# Side-chain preferences at a nanobody interface with a DUF4031 protein

## The target and its site

The target was a DUF4031 domain-containing protein from Actinomycetes, with this sequence: MTVYVDDMRRRANLTGRPARWSHLMADGPYAHDQLMQAALDLGLRPEWIQHEGTHREHFDVTETVRQCAIAAGIAEPISYPRQTGELLARKRITHLDTQETR

The binder was a nanobody (VHH) of 125 residues, which began as: QVQLVESGGGSVQAGGSLRLSCAASGTTAKPLLWGWFRQAPGKEREGVAALNAFDGSTYYADSVKGRFTVSLDNAKNTVYLQMNSLKPEDTALYYCAASFVVHDGPLSPSSYSYWGQGTQVTVSA

Residues are numbered sequentially along each chain, not by an antibody scheme. All structures and outcomes described here were computed predictions, and none was tested by experiment.

The site on the target was mostly helical and nonpolar. Leu40, Asp41 and Leu42 lay in one helical stretch, Thr64, Val65, Cys68, Ala71 and Ala72 in another, and Ile74 in a loop just beyond. Asp41 stood out among them for its negative charge.

All three binding loops of the starting nanobody reached this surface. In CDR1, the backbone of Lys30 formed a hydrogen bond with that of target Ala72, while Leu32 lay against target Cys68, Ala71 and Ala72. In CDR2, Phe54 rested on target Ala71. In CDR3, Phe100 met target Asp41, Ala72 and Ile74, Val101 touched target Leu42, and Tyr114 was hydrogen-bonded to target Asp41. Each candidate carried one substitution and was compared with the best design up to that point, here called the template.

## The Asp41 contact and the surroundings of CDR3 and CDR2

Changing the binder's tyrosine 114 to isoleucine, in CDR3, was predicted to make it bind the target worse. The hydrogen bond to target Asp41 disappeared, and isoleucine, whose side chain has no polar group, found no lasting contact in its place. Binder Val101 gained a contact with target Cys68, but this apparently did not make up for the loss. The starting design remained the template.

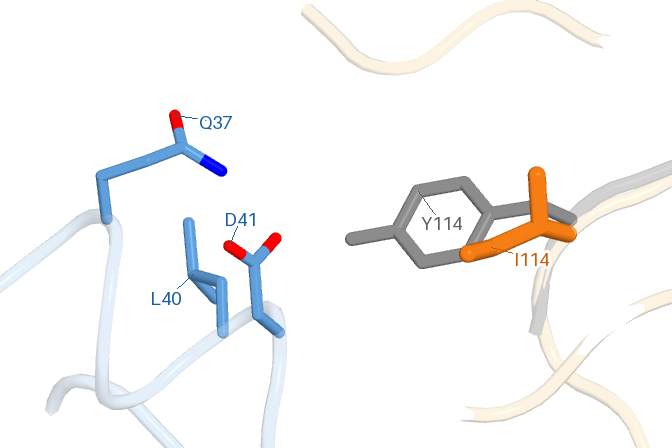
Tyrosine 114 to isoleucine beside target Gln37, Leu40 and Asp41, with the old side chain in gray, the new one in orange and target residues in blue. Only one of the repeated predictions is pictured each time, with dashes for its possible hydrogen bonds; the text counts only contacts that most of the models share.

The binder was next altered in CDR3 by changing aspartate 104 to serine, and its predicted grip on the target tightened. Neither residue was in sustained contact with the target, so the contacts did not explain the gain. Removing a negative charge may have influenced the loop's shape or its electrostatics. This candidate became the template, and Ser104 was carried forward.

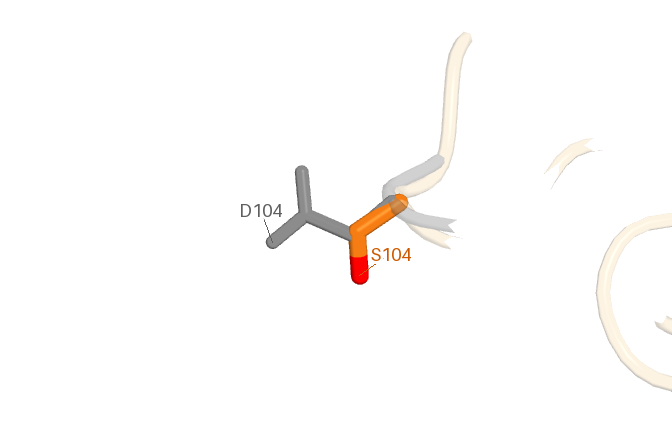
Aspartate 104 to serine, with no target residue near enough to be drawn.

Between the template and the candidate changing glycine 56 to asparagine, in CDR2, neither emerged as the better predicted binder. The position stayed clear of the target both without a side chain and with a polar amide, which was consistent with the lack of effect. Gly56 was retained.

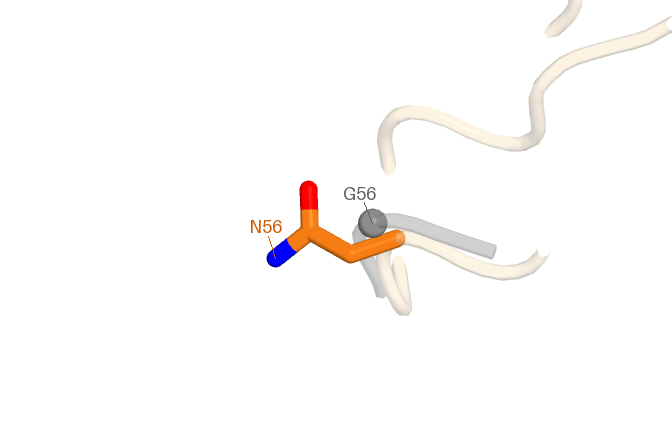
Glycine 56 to asparagine, with no target residue within drawing range.

Also in CDR2, the substitution of phenylalanine 54 to tryptophan made the nanobody a far worse binder in the prediction. Phenylalanine had rested on target Ala71, whereas the candidate could not be placed reliably on the target. The larger double ring may have been too bulky for this spot, although there were no dependable new contacts to confirm that reading. The template was unchanged.

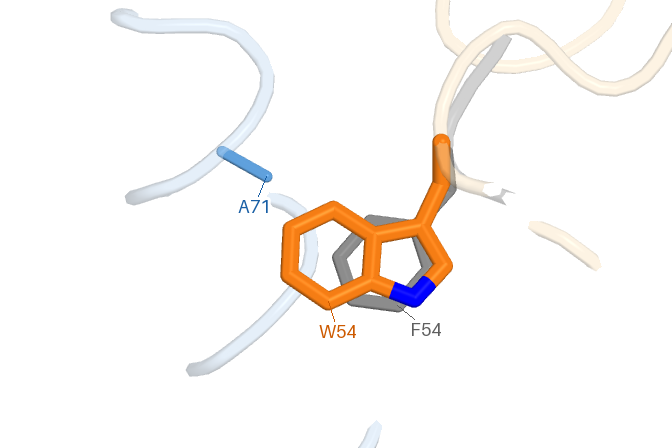
Phenylalanine 54 to tryptophan near target Ala71, with the candidate superimposed on the template's pose.

In CDR3, the binder was modified from tyrosine 114 to arginine, which greatly loosened its modelled hold. The hydrogen bond with target Asp41 gave way to a salt bridge with the same residue, an apparently favorable exchange that did not account for the result. Arginine is flexible and costly to strip of water, and those penalties may have outweighed the charge pairing. Tyr114 stayed in the template.

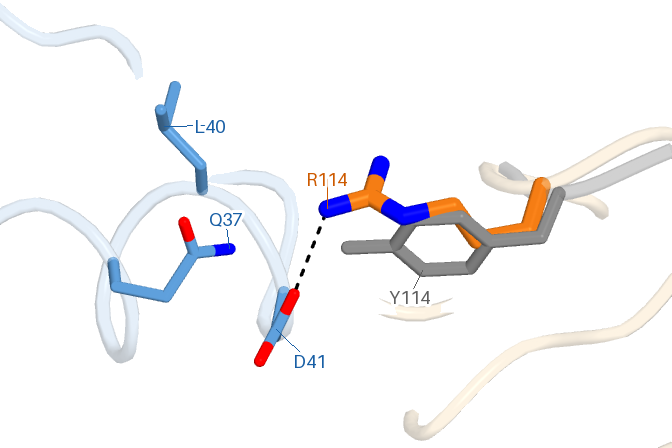
Tyrosine 114 to arginine, shown with target Gln37, Leu40 and Asp41.

## CDR3 and CDR1 around Asp41, Leu42 and Ile74

Of the template and the candidate changing phenylalanine 100 to tyrosine, in CDR3, the better predicted binder was the template, by a wide margin. Tyrosine met target Asp41, Ala72 and Ile74 just as phenylalanine had, so the list of partners offered no explanation. Since the residues differ only by a hydroxyl, a plausible inference was that this group lacked either room or a suitable hydrogen-bonding geometry.

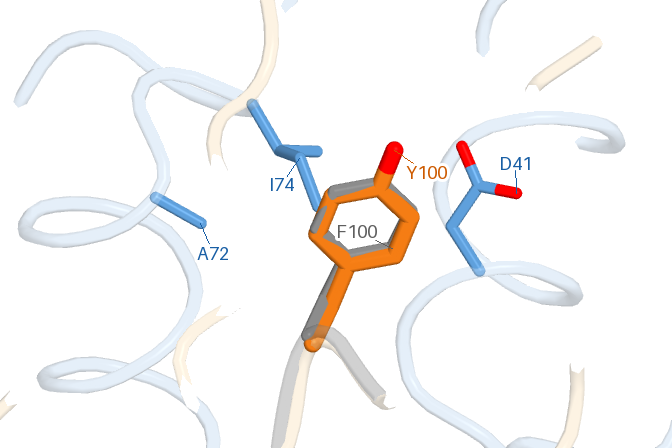
Phenylalanine 100 to tyrosine, shown with target Asp41, Ala72 and Ile74.

At the same position, changing phenylalanine 100 to serine was expected to make binding far worse. The ring's contacts with target Asp41, Ala72 and Ile74 gave way to a complex with no well-defined arrangement. Small and polar, serine probably could not replace the broad nonpolar surface of the ring, and the substitution was dropped.

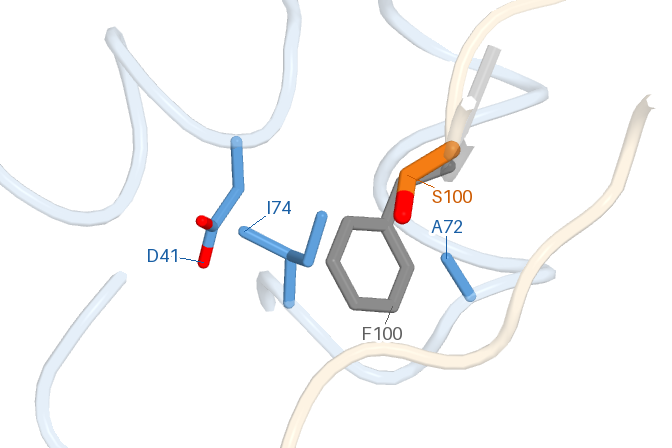
Phenylalanine 100 to serine beside target Asp41, Ala72 and Ile74.

The neighboring CDR3 residue was altered from valine 101 to leucine, and the computed grip stayed about as it was. In the current template, valine lay against target Leu42 and Cys68, and leucine did the same. This nonpolar patch appeared to accommodate an extra carbon without rewarding it. The template kept Val101.

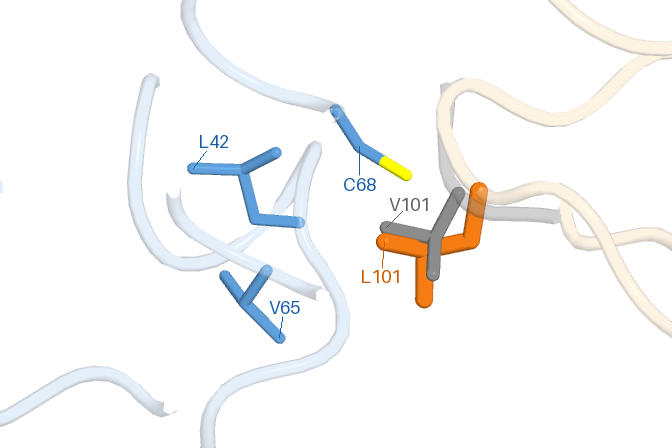
Valine 101 to leucine, shown with target Leu42, Val65 and Cys68.

When the template was compared with a candidate changing tyrosine 114 to leucine, the template was predicted to bind better, and it was kept. Like isoleucine before it, leucine gave up the hydrogen bond to target Asp41 and formed no persistent contact of its own. The agreement between these isomers suggested that hydrophobic bulk alone could not stand in for tyrosine at this CDR3 position.

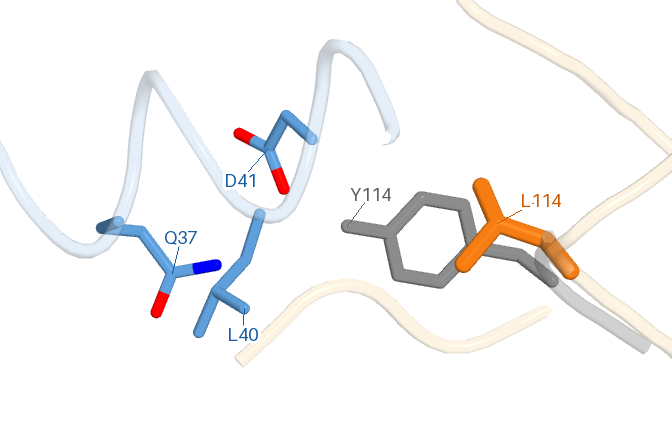
Tyrosine 114 to leucine beside target Gln37, Leu40 and Asp41.

In CDR1, the substitution of alanine 29 to isoleucine made predicted binding far worse. The template's alanine sat against target Ile74, but with isoleucine the binding geometry became uncertain. A methyl group may have been all that fitted, and a larger, branched side chain could also have disturbed the adjacent backbone hydrogen bond between binder Lys30 and target Ala72. Ala29 was retained.

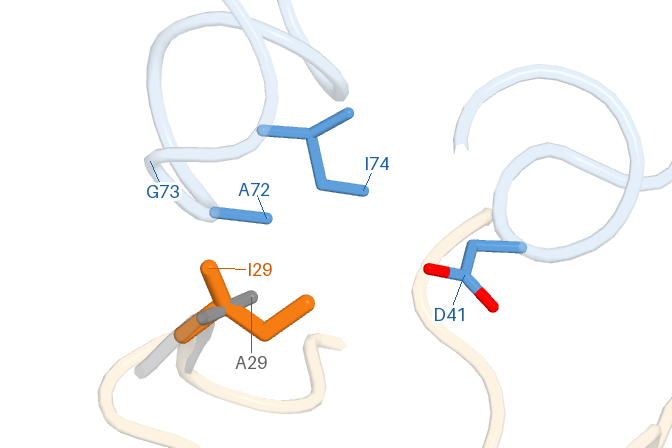
Alanine 29 to isoleucine, shown with target Asp41, Ala72, Gly73 and Ile74.

The binder's CDR3 was then altered from tyrosine 114 to proline, and its expected hold on the target weakened sharply. Where tyrosine had bonded to target Asp41, no contact could be assigned, because the candidate lacked a trustworthy placement. Proline both removes the hydroxyl-bearing ring and constrains the backbone, so it may also have distorted the base of the loop. It was not adopted.

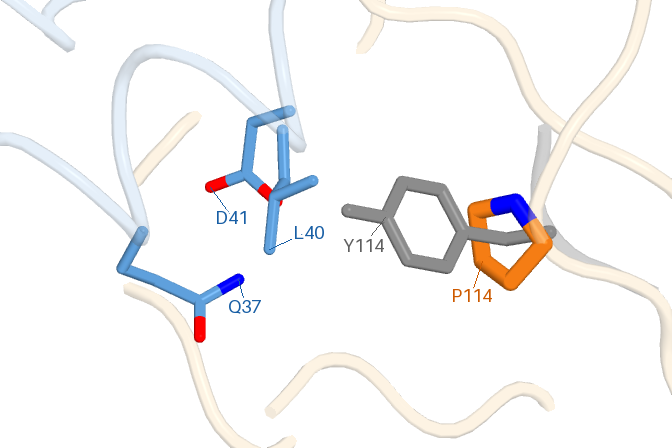
Tyrosine 114 to proline near target Gln37, Leu40 and Asp41, with the candidate laid over the template's pose.

Between the template and the candidate changing phenylalanine 100 to arginine, the template was by far the better binder in the model. No reliable arrangement replaced the ring's packing against target Asp41, Ala72 and Ile74. Although the nearby aspartate offered an opposite charge, the surface here was otherwise largely nonpolar and probably ill suited to a long, charged side chain.

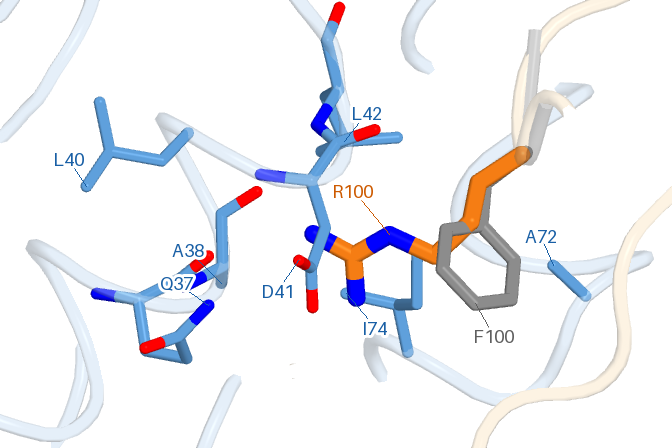
Phenylalanine 100 to arginine, overlaid on the template's pose, with target residues including Asp41, Leu42, Ala72 and Ile74.

Changing phenylalanine 100 to isoleucine was predicted to make the nanobody bind far worse. The side chain remained hydrophobic, yet the candidate could not be positioned with confidence. Isoleucine is shorter and branches close to the backbone, so it may have been unable to span target Asp41, Ala72 and Ile74 as the flat ring had. Shape thus seemed to matter along with polarity, and Phe100 stayed.

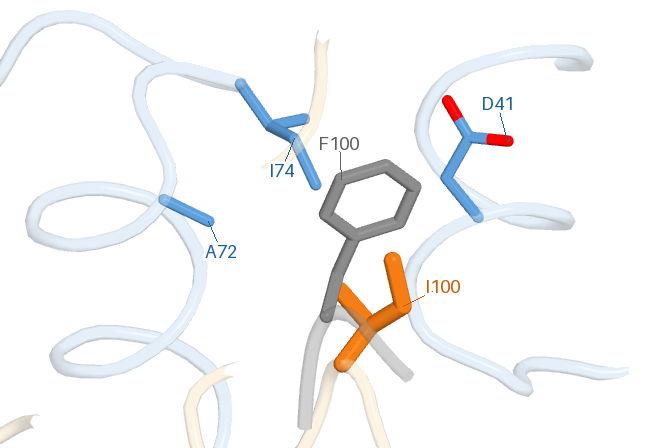
Phenylalanine 100 to isoleucine, shown with target Asp41, Ala72 and Ile74.

## The surface around Ala71 and Ala72

The binder was altered in CDR2 from phenylalanine 54 to leucine, which tightened its predicted grip. Phenylalanine had lain against target Ala71, whereas leucine only grazed it, so added contact was not the explanation. Taken with the tryptophan result, this suggested that bulk at position 54 was a burden and that a smaller residue let the rest of the interface settle more easily. The candidate became the template, carrying both Leu54 and Ser104.

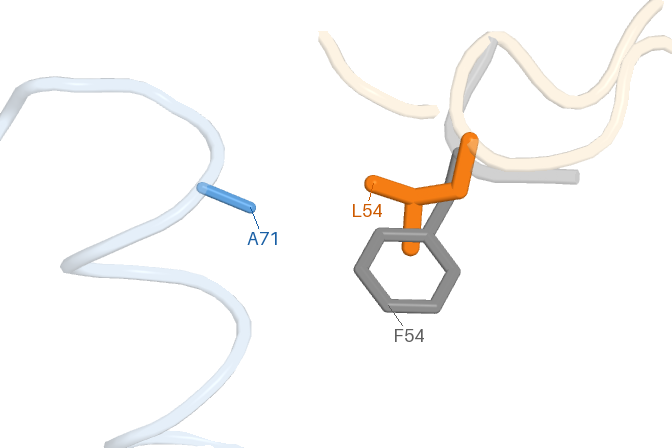
Phenylalanine 54 to leucine beside target Ala71.

Of this new template and a candidate changing phenylalanine 100 to methionine, the template had the better computed binding and was retained. Methionine kept the CDR3 contacts with target Asp41 and Ile74 but lost the one with Ala72. The setback was milder than for the earlier replacements of Phe100, perhaps because a long, flexible, nonpolar chain could partly imitate the ring.

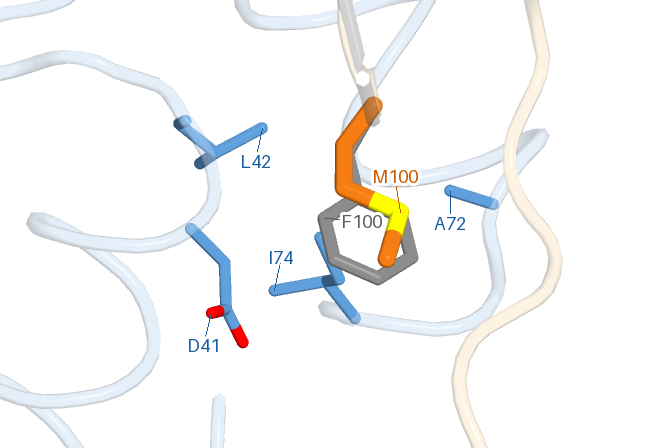
Phenylalanine 100 to methionine, shown with target Asp41, Leu42, Ala72 and Ile74.

In CDR1, the substitution of leucine 32 to glycine made modelled binding far worse. Leucine had covered target Cys68, Ala71 and Ala72, and without it the nanobody had no dependable position on the target. The likely cause was the loss of hydrophobic cover over this helical face, possibly compounded by a more flexible loop. The template kept Leu32.

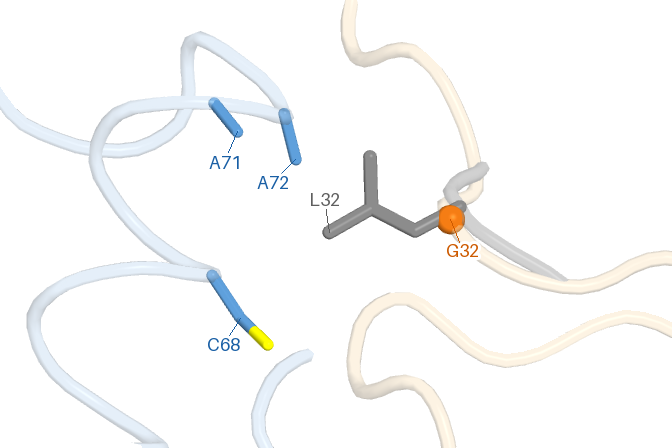
Leucine 32 to glycine near target Cys68, Ala71 and Ala72, with the candidate superimposed on the template's pose.

## Positions along the CDR3 and CDR1 loops

Further along CDR3, the binder was modified from serine 108 to proline, and its predicted hold was essentially unchanged. Neither residue engaged the target in a lasting way. The loop appeared to tolerate a more constrained backbone here without profiting from it, and the substitution was not carried forward.

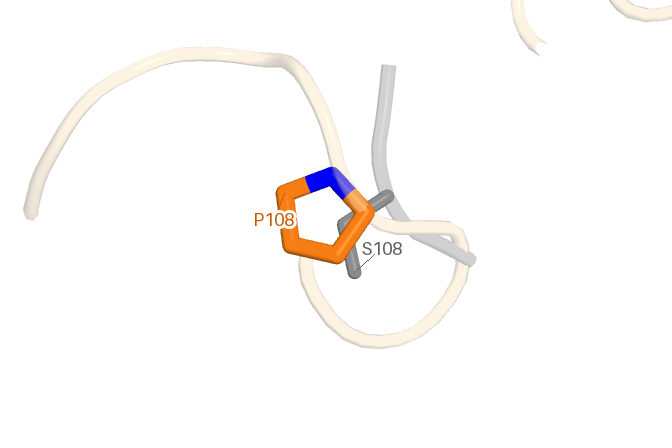
Serine 108 to proline, with no target residue close enough to appear.

Between the template and the candidate changing proline 31 to leucine, in CDR1, the better predicted binder was the candidate. Position 31 made no stable contact with the target before or after. Elsewhere, however, binder Lys30 now packed against target Ala72, and binder Val102 reached target Cys68. Releasing the backbone constraint of proline may have allowed the loops to seat more closely. Leu31 joined Leu54 and Ser104 in the template.

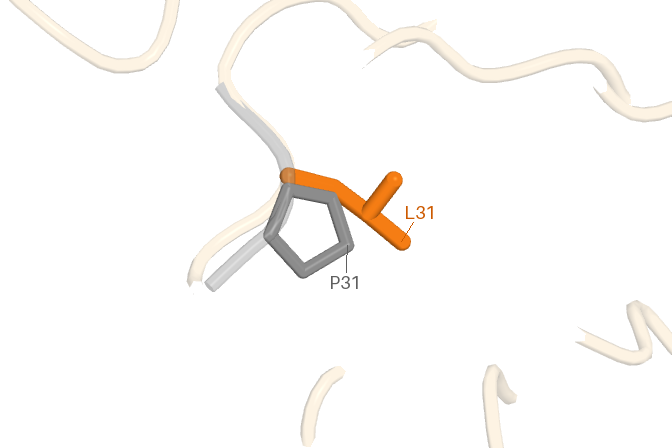
Proline 31 to leucine, with no target residue near enough to be shown.

In CDR3, changing phenylalanine 100 to alanine was predicted to make binding far worse. In this template the ring pressed against target Asp41 and Ile74, whereas alanine merely brushed Asp41, Cys68, Ala72 and Ile74. A methyl group presumably left most of the ring's space unfilled, and the candidate was set aside.

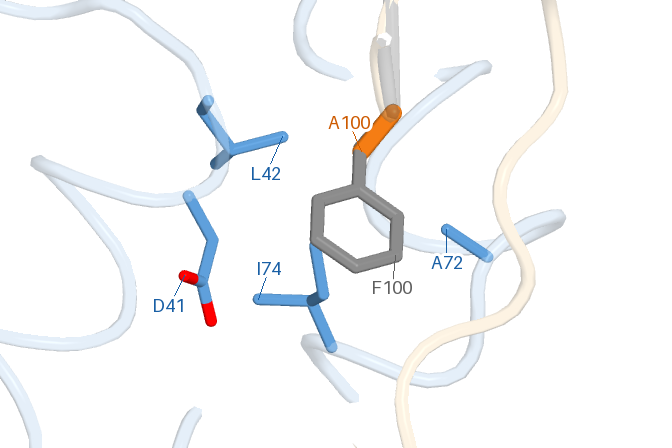
Phenylalanine 100 to alanine beside target Asp41, Leu42, Ala72 and Ile74.

## The interface as a whole

The best design combined proline 31 to leucine, phenylalanine 54 to leucine and aspartate 104 to serine. It was predicted to bind far better than the starting nanobody, and its interface was modelled with confidence.

Its sequence was: QVQLVESGGGSVQAGGSLRLSCAASGTTAKLLLWGWFRQAPGKEREGVAALNALDGSTYYADSVKGRFTVSLDNAKNTVYLQMNSLKPEDTALYYCAASFVVHSGPLSPSSYSYWGQGTQVTVSA

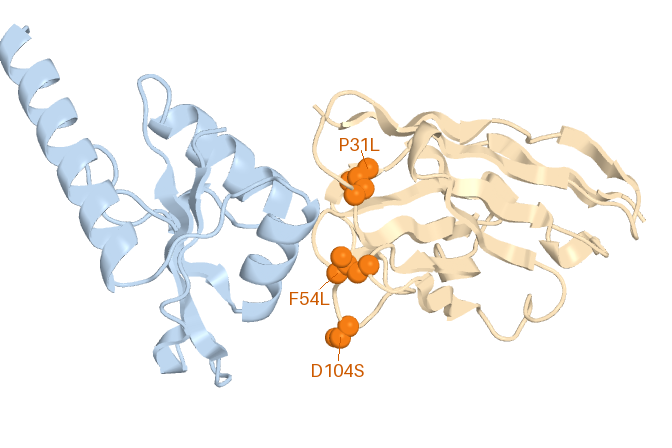
The whole final complex, with the target in pale blue, the binder in pale orange and the side chains that differ from the start as orange spheres.

The predictions favored an interface carried by CDR1 and CDR3. At binder position 100 they preferred phenylalanine, a flat nonpolar ring set against target Asp41 and Ile74. Methionine was the least damaging alternative, while tyrosine, serine, arginine, isoleucine and alanine were all strongly disfavored. At position 114 they preferred tyrosine, hydrogen-bonded to target Asp41, over aliphatic residues and especially over proline or a salt-bridging arginine. Valine and leucine served about equally at position 101, against target Leu42 and Cys68, with binder Val102 also resting on Cys68. In CDR1, the favored arrangement had a small Ala29 against target Ile74, the Lys30 backbone bonded to target Ala72, and a hydrophobic Leu32 across target Cys68, Ala71 and Ala72.

The predicted gains all arose outside these main contacts, from leucine at binder positions 31 and 54 and serine at 104, while the substitutions tried at 56 and 108 made little difference. The models therefore favored preserving the central contacts and adjusting the residues around them, while avoiding added bulk at 29 or 54, removal of the side chain at 32, and replacement of Phe100 or Tyr114.